# Fitting a minibinder to DNA polymerase III subunit psi

How can a binder cover an oily patch that has positive charges along its rim? That is the problem on this helical face of the Polynucleobacter DNA polymerase III subunit psi, where leucines, a valine and a tryptophan lie beside lysines and an arginine. All structures and changes in binding here are predicted, and none is measured.

Target: MNTLSNSNSALLKEMGISEWVAKDSAQAPQIEEPTPVSSQAKPRGIWWFFGIKPKGDAEILFQNLIRVLGLDSKEWLWCEPANKAKLARPDEALPVISIAFGGQAVQAMTGERDPLEELRDTILELNREGLEEIPLVPSFTLEHFIARPQDKRLLWQDLLLAKSVLHSL

Starting binder, 71 residues: SRRRIEEEARRLKREKREYIEELRRRGNLSPDARELLDAFAEEVDEESPRETLAFSLEEFVLFIRAVLPLQ

The predicted pose of the binder on its target:
Amino acid sequence: MNTLSNSNSALLKEMGISEWVAKDSAQAPQIEEPTPVSSQAKPRGIWWFFGIKPKGDAEILFQNLIRVLGLDSKEWLWCEPANKAKLARPDEALPVISIAFGGQAVQAMTGERDPLEELRDTILELNREGLEEIPLVPSFTLEHFIARPQDKRLLWQDLLLAKSVLHSL
Amino acid sequence: SRRRIEEEARRLKREKREYIEELRRRGNLSPDARELLDAFAEEVDEESPRETLAFSLEEFVLFIRAVLPLQ
């Protein structure tokens, strides 16, 4: 049971990551395999994530990002670049936004050879026949953000860009 | 409509900044956590209205909690 309630006094909790200092502040709720309660509209879009599958702390960060974005299990997938040929359009005419984590994933998915630092803040297209219109946001690996926490501001920027592009579709 | 969007974004920016200040007031943050919060305060200030509205306060809070270093 747990909602990330609106009020600022309602601290969340307890995601499975209850590792930060405000834990005892008498709050607030959990991860659970919940059915989404807001059944109001169709999903806002489908998110494709590309990269080597994260493990350890990077996997935890990824699951937190899914929660931040409000995605249920049918609204996202993770695909390693080696499996690019297996991608297929979603059954529905929903917009798709993608994020590639790391320069190798970006190059594999788009063909762009420029350094990742030069590609961030741009929107690239998938280099995959039949899916070229799907936009891709380049980002660092999740492991990069674990190793360099100061760069997590850049992760936020990449999420902002992706969401902005998705809303334009 | 543009005026209304800009007013809503300003309100949301204020709420996000207030959350950051609440975390600072608790006083038990590591130097690294404090430095990261300062960077997020600056990021919020620099966002355009559309960027600010891309994430609700609740989503912003979730992100900050997900990335803030433990003490």
């Amino acid at each position: 049971m747990n909602t990330l309630s609106n009020s600022n006094s309602a601290l969340l909790k307890e995601m499975g990551i209850s590792e930060w200092v405000a834990k005892d502040s008498a709050q607030a709720p959990q991860i659970e395999e919940p059915t989404p309660v807001s059944s109001q509209a169709k999903p806002r879009g489908i998110w494709w994530f590309f990269g080597i599958k994260p493990k350890g702390d990077a996997e935890i960060l990824f699951q937190n990002l899914i929660r931040v974005l409000g995605l249920d299990s049918k609204e996202w997938l993770w695909c390693e670049p080696a499996n690019k040929a297996k991608l297929a359009r979603p059954d529905e005419a929903l917009p798709v936004i993608s994020i590639a984590f790391g320069g190798q994933a970006v190059q594999a998915m788009t063909g762009e050879r420029d350094p990742l630092e030069e590609l961030r803040d741009t929107i690239l297209e998938l280099n995959r026949e039949g899916l070229e219109e799907i936009p891709l946001v380049p980002s660092f690996t999740l492991e990069h953000f674990i190793a360099r926490p100061q760069d997590k501001r850049l992760l936020w920027q990449d999420l902002l860009l992706a969401k902005s592009v998705l809303h334009s579709l | 409509s543009r005026r209304r969007i800009e007013e809503e974004a300003r309100r949301l920016k204020r709420e996000k900044r207030e959350y950051i200040e609440e975390l600072r007031r608790r006083g038990n943050l590591s130097p690294d956590a404090r430095e990261l919060l300062d960077a997020f305060a600056e990021e919020v200030d620099e966002e355009s209205p559309r960027e600010t509205l891309a994430f609700s306060l609740e989503e912003f809070v979730l992100f900050i909690r997900a990335v803030l270093p433990l003490q």

Every edit is to the binder, and each mutant is built on and compared with the best design so far.

## E43M and E59Q

Q: What happens when E43M and E59Q remove two negative charges?

A: Predicted binding is essentially unchanged, so the starting design stays. Salt bridges to the target's Arg153 and Lys163 disappear. Met43 still lies against Arg153, and Gln59 hydrogen-bonds to the backbone of target Val68, which may compensate.

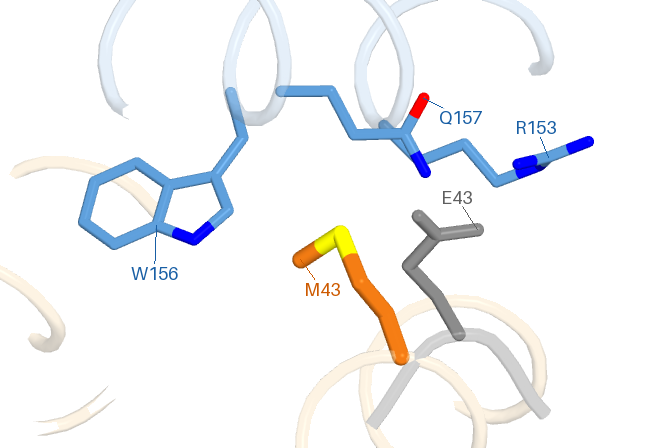
E43M beside Arg153, Trp156 and Gln157, with the old side chain gray, the new one orange and target residues blue. Only one of the repeated predictions is pictured each time, with dashes for its possible hydrogen bonds; the text goes by what most predictions agree on, which may be fewer bonds.

## L36E and F40W

Q: How do L36E and F40W fare in helix 2?

A: Predicted binding is much weaker. Glu36 gains a salt bridge to target Arg153, and Trp40 keeps the phenylalanine's contacts with Arg153 and Trp156. The binder shifts, but these contacts do not explain the loss.

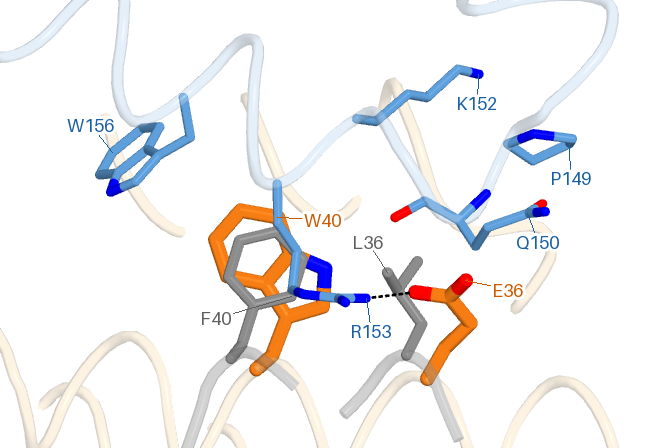
L36E and F40W near target Pro149, Arg153 and Trp156.

## F60M and L62Y

Q: What do F60M and L62Y do in helix 4?

A: The predicted effect is strongly negative. Phe60 had rested on target Trp156, and Leu62 on target Met15. The mutant cannot be placed reliably, so its contacts are unknown.

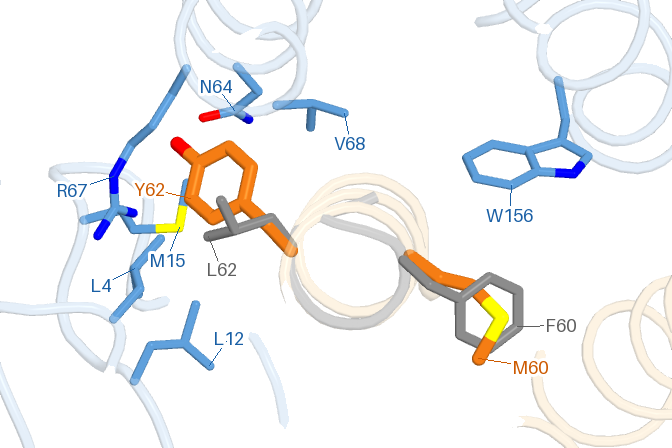
F60M and L62Y overlaid on the earlier pose, near target Met15 and Trp156.

## E47M and E59K

Q: What follows from E47M and E59K?

A: The pair is computed to be very unfavorable. In the loop, Met47 loses the glutamate's hydrogen bond to target Trp156. Lys59 reaches the backbone of target Arg67 but gives up the salt bridge to Lys163, which may now repel it.

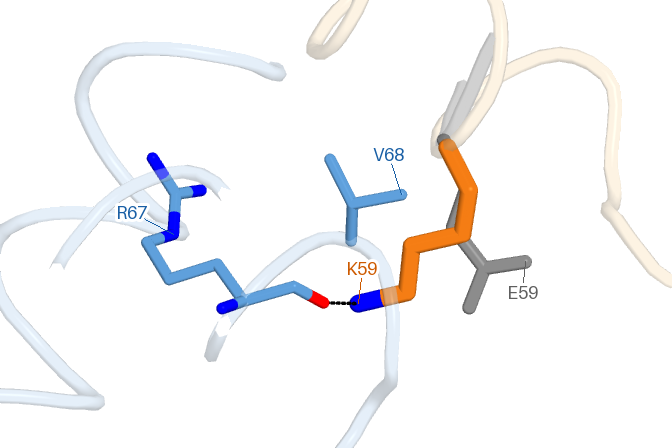
E59K near target Arg67 and Val68, with the old binder overlaid on the new pose.

## L29F and E47Y

Q: What about two new rings, L29F and E47Y?

A: Predicted binding is weaker. Position 29 makes no lasting contact before or after. Tyr47 keeps the hydrogen bond to target Trp156 and adds packing against it, while the binder shifts. The cause is unclear.

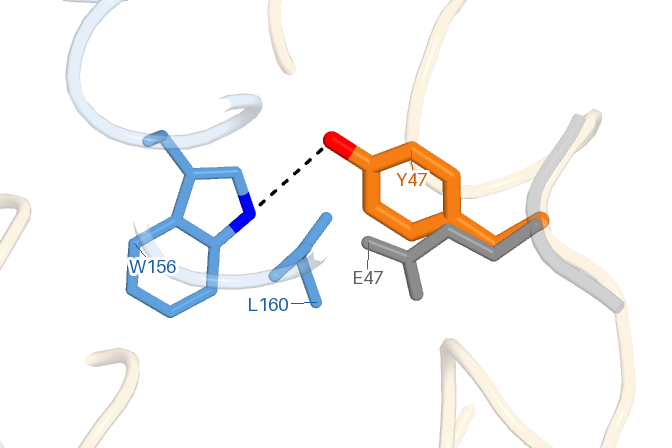
E47Y beside target Trp156 and Leu160, with the old binder overlaid on the new pose.

## L62Q and Q71M

Q: How do L62Q and Q71M change things?

A: They make predicted binding far weaker. Gln62 leaves target Met15 and only grazes Arg67 and Val68. At the binder's tip, Met71 loses the contact with target Val21. Either edit could be responsible.

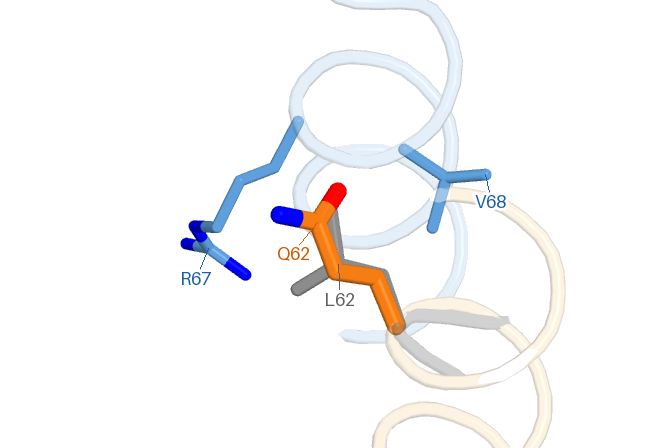
L62Q near target Arg67 and Val68, with the old binder overlaid on the new pose.

## E43L and E59L

Q: What if two glutamates become leucines, E43L and E59L?

A: A large negative effect is predicted. Both salt bridges go, as they did with methionine and glutamine, so lost charge alone is a poor explanation. Leu43 still lies against target Arg153, but Leu59 hardly reaches the target and cannot offer the glutamine's hydrogen bond, which may matter.

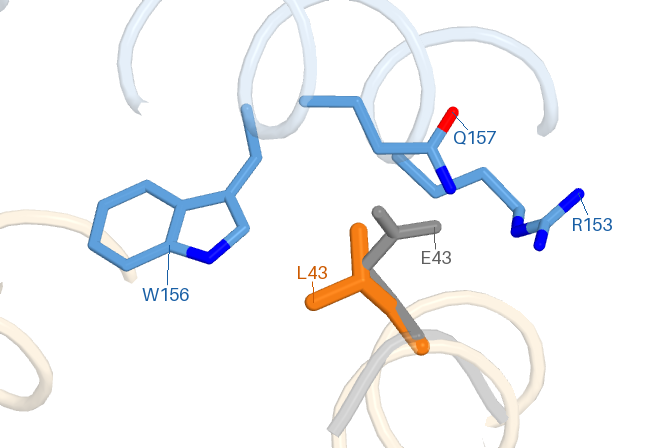
E43L beside target Arg153, Trp156 and Gln157, with the old binder overlaid on the new pose.

## R50K and L62F

Q: What comes of R50K and L62F?

A: This mutant is computed to be unfavorable. In helix 3, Lys50 loses a faint contact with target Ser164. Phe62 trades target Met15 for Trp20, Asn64, Arg67 and Val68. Touching more of the target does not guarantee a better prediction.

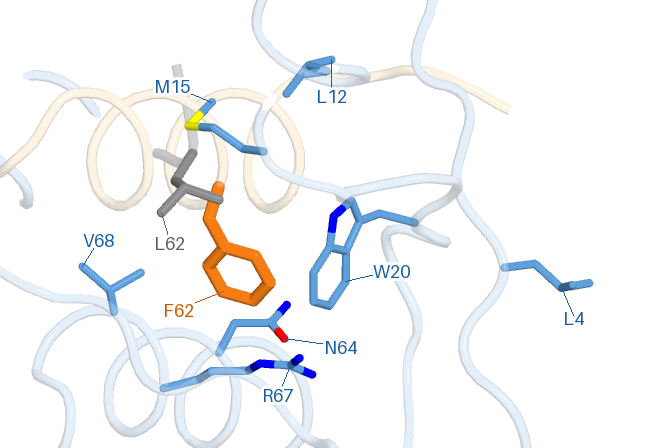
L62F among target Met15, Trp20, Asn64, Arg67 and Val68.

## F55L and E58Q

Q: What is the effect of F55L with E58Q?

A: Predicted binding is much weaker, and no trustworthy pose emerges. From its loop, Phe55 had spanned the target's Val68, Leu69, Trp156, Leu159, Leu160 and Lys163, whereas Glu58 had no regular partner. That casts suspicion on F55L without isolating it.

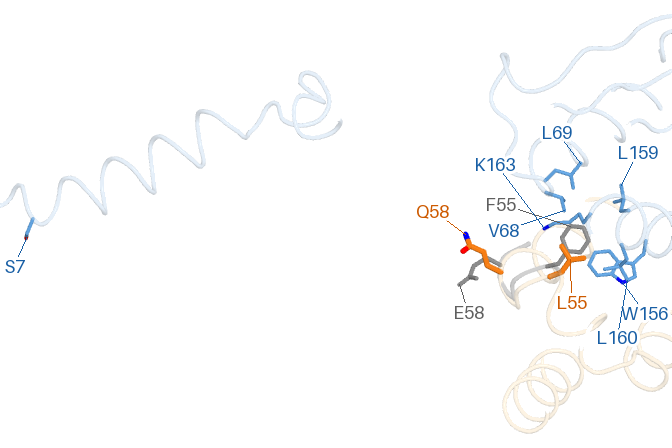
F55L and E58Q near target Val68, Trp156 and Leu160.

## L23V and F63V

Q: What do two valines, L23V and F63V, bring?

A: The predicted effect is strongly negative, with no dependable pose. Leu23 in helix 1 had no steady contact, but Phe63 had nestled among target Leu65, Val68, Leu155, Trp156 and Leu159. Valine is probably too small for that hydrophobic pocket.

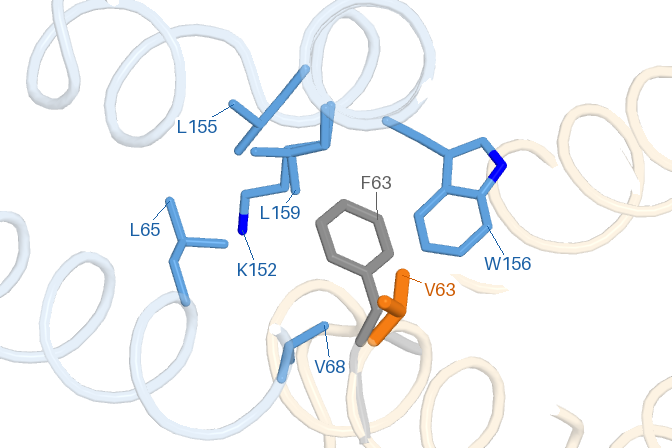
F63V overlaid on the earlier pose, among target Leu65, Val68, Leu155, Trp156 and Leu159.

## E58W and L62W

Q: How do two tryptophans, E58W and L62W, fare?

A: They are computed to be highly unfavorable. Trp58 just brushes target Pro34, while Trp62 leaves Met15 for Arg67. The binder moves and its Phe55 loses target Val68, suggesting that the added bulk disturbs the fit.

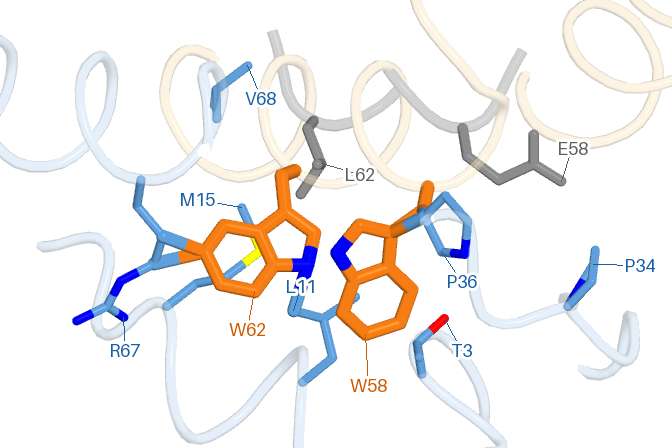
E58W and L62W near target Met15, Pro34 and Arg67.

## E47G and F55D

Q: What happens with E47G and F55D, both in loops?

A: Predicted binding is stronger, and this becomes the best design so far. Gly47 gives up the hydrogen bond to target Trp156, and Asp55 now supplies one while touching Leu160. The phenylalanine's broad contact is lost, but the binder resettles, bringing its Asp32 onto target Pro149 and its Phe40 onto Lys152. The edits may cooperate by handing over the hydrogen bond, though neither is tested alone.

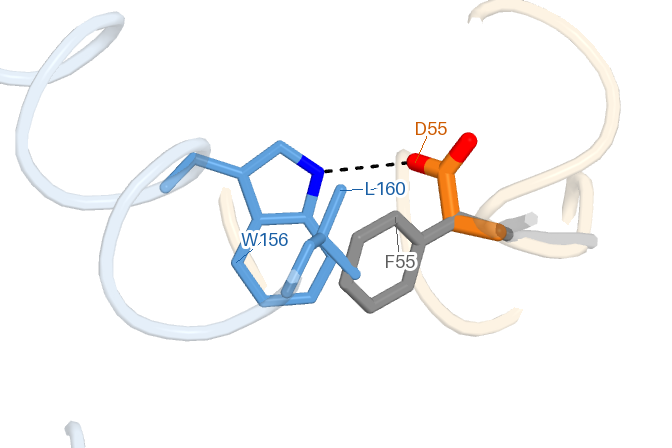
F55D beside target Trp156 and Leu160, with the old binder overlaid on the new pose.

## E43M and D55F

Q: On this background, what do E43M and D55F do?

A: Predicted binding is far weaker. Phe55 regains its hydrophobic contacts but cannot hydrogen-bond to target Trp156, and Met43 loses the polar links to Arg153 and Gln157. Helix 2 slips off target Pro149 and Lys152. With Gly47 present, Trp156 may lack a polar partner, although E43M could contribute too.

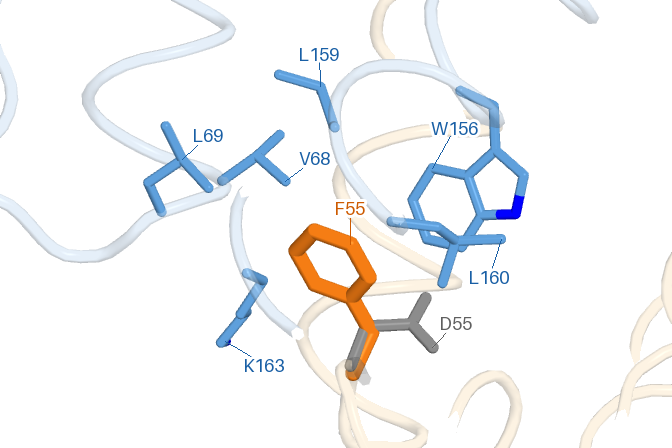
D55F among target Val68, Trp156, Leu159 and Leu160, with the old binder overlaid on the new pose.

## L62D and A66Y

Q: What follows from L62D with A66Y?

A: The pair is computed to be very unfavorable. Position 62 now only skims target Val68, as leucine or aspartate. Tyr66 keeps the backbone hydrogen bond to target Asn64 and adds Arg67, but helix 2 loses contacts with Pro149, Lys152 and Arg153. The larger ring may push the binder out of position.

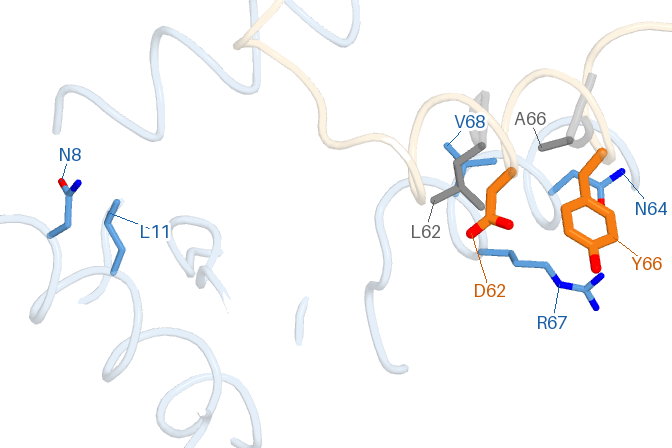
L62D and A66Y near target Asn64, Arg67 and Val68.

## A54E and L62D

Q: And if L62D is paired with A54E?

A: The predicted effect is positive, and both edits join the best design so far. Like their predecessors, Glu54 and Asp62 only brush target Leu160 and Val68, respectively. Contacts do not explain the gain, though added negative charge may suit this basic site. Asp62 can evidently be accommodated, which points to A66Y in the previous mutant.

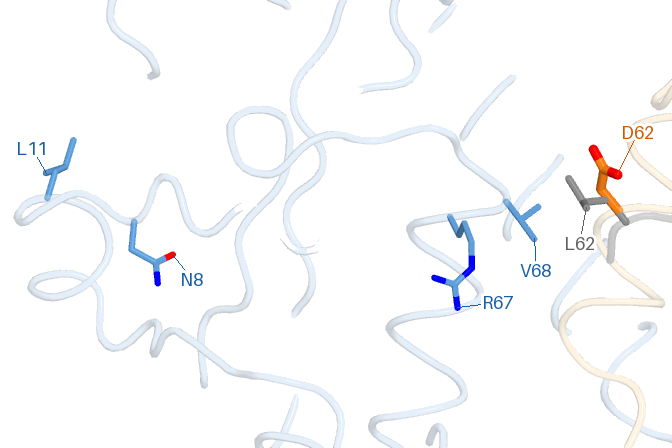
L62D near target Arg67 and Val68.

## G47Q and A66Y

Q: What do G47Q and A66Y do together?

A: Predicted binding is much weaker. Gln47 gains contact with target Trp156, and Tyr66 again reaches Arg67. Once more, helix 2 loses its contacts with target Pro149 and Lys152. The repetition implicates tyrosine, although it is never tried alone.

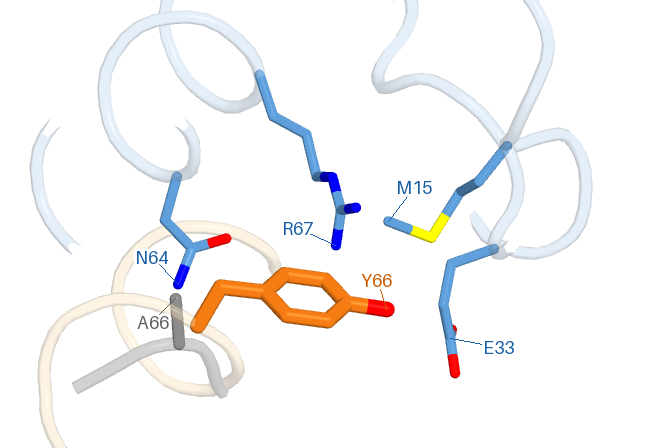
A66Y near target Asn64 and Arg67, with the old binder overlaid on the new pose.

## D32Q and F63R

Q: What is the result of D32Q and F63R?

A: A strongly negative effect is predicted, and the binder finds no convincing placement. Asp32 had touched target Pro149, and Phe63 had filled the hydrophobic pocket. Arginine would bring positive charge into that pocket, beside target Lys152, making it the likelier cause.

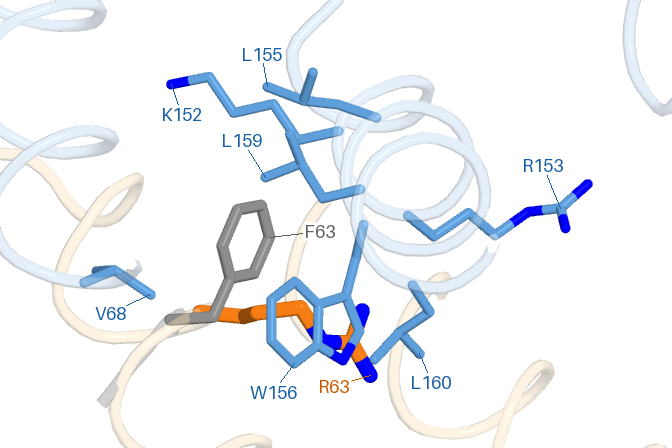
F63R overlaid on the earlier pose, near target Lys152, Leu155, Trp156 and Leu159.

## What this target wants from a binder

The best design overall carries E47G, A54E, F55D and L62D. Its predicted binding is far stronger than the starting design's, and its interface is modelled with confidence.

Final binder: SRRRIEEEARRLKREKREYIEELRRRGNLSPDARELLDAFAEEVDEGSPRETLEDSLEEFVDFIRAVLPLQ

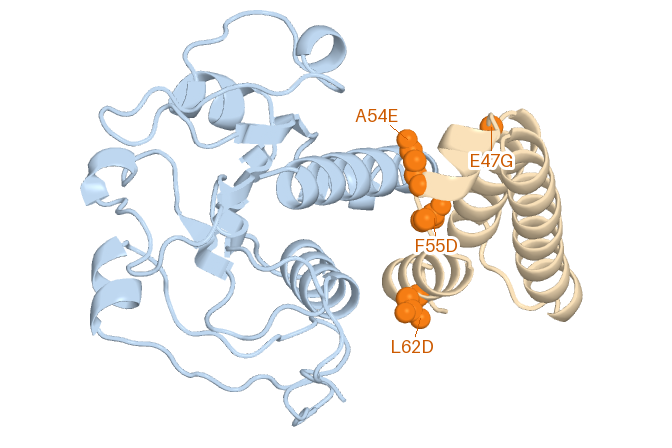
The final complex, with the target pale blue, the binder pale orange and side chains that differ from the start as orange spheres.

The predictions favor a hydrophobic center. The binder's Phe63 fills the pocket around target Leu65, Val68, Leu155, Trp156 and Leu159. Its Leu36, Ala39 and Phe40 cover the stretch from target Pro149 to Trp156, while its Ala66 and Val67 make backbone hydrogen bonds to target Asn64 and Lys152.

Around that center, they favor acidic side chains. The binder's Asp55, introduced with Gly47, hydrogen-bonds to target Trp156. Its Glu43 and Glu59 pair with target Arg153 and Lys163, although methionine and glutamine together are tolerated there in the starting design. Glu54 and Asp62 are favored as a pair at the edge.

The predictions argue against valine or arginine at binder position 63, lysine or leucine at 59, and aromatic rings at 62 or 66. Because every mutant carries two edits, each of these warnings is an inference.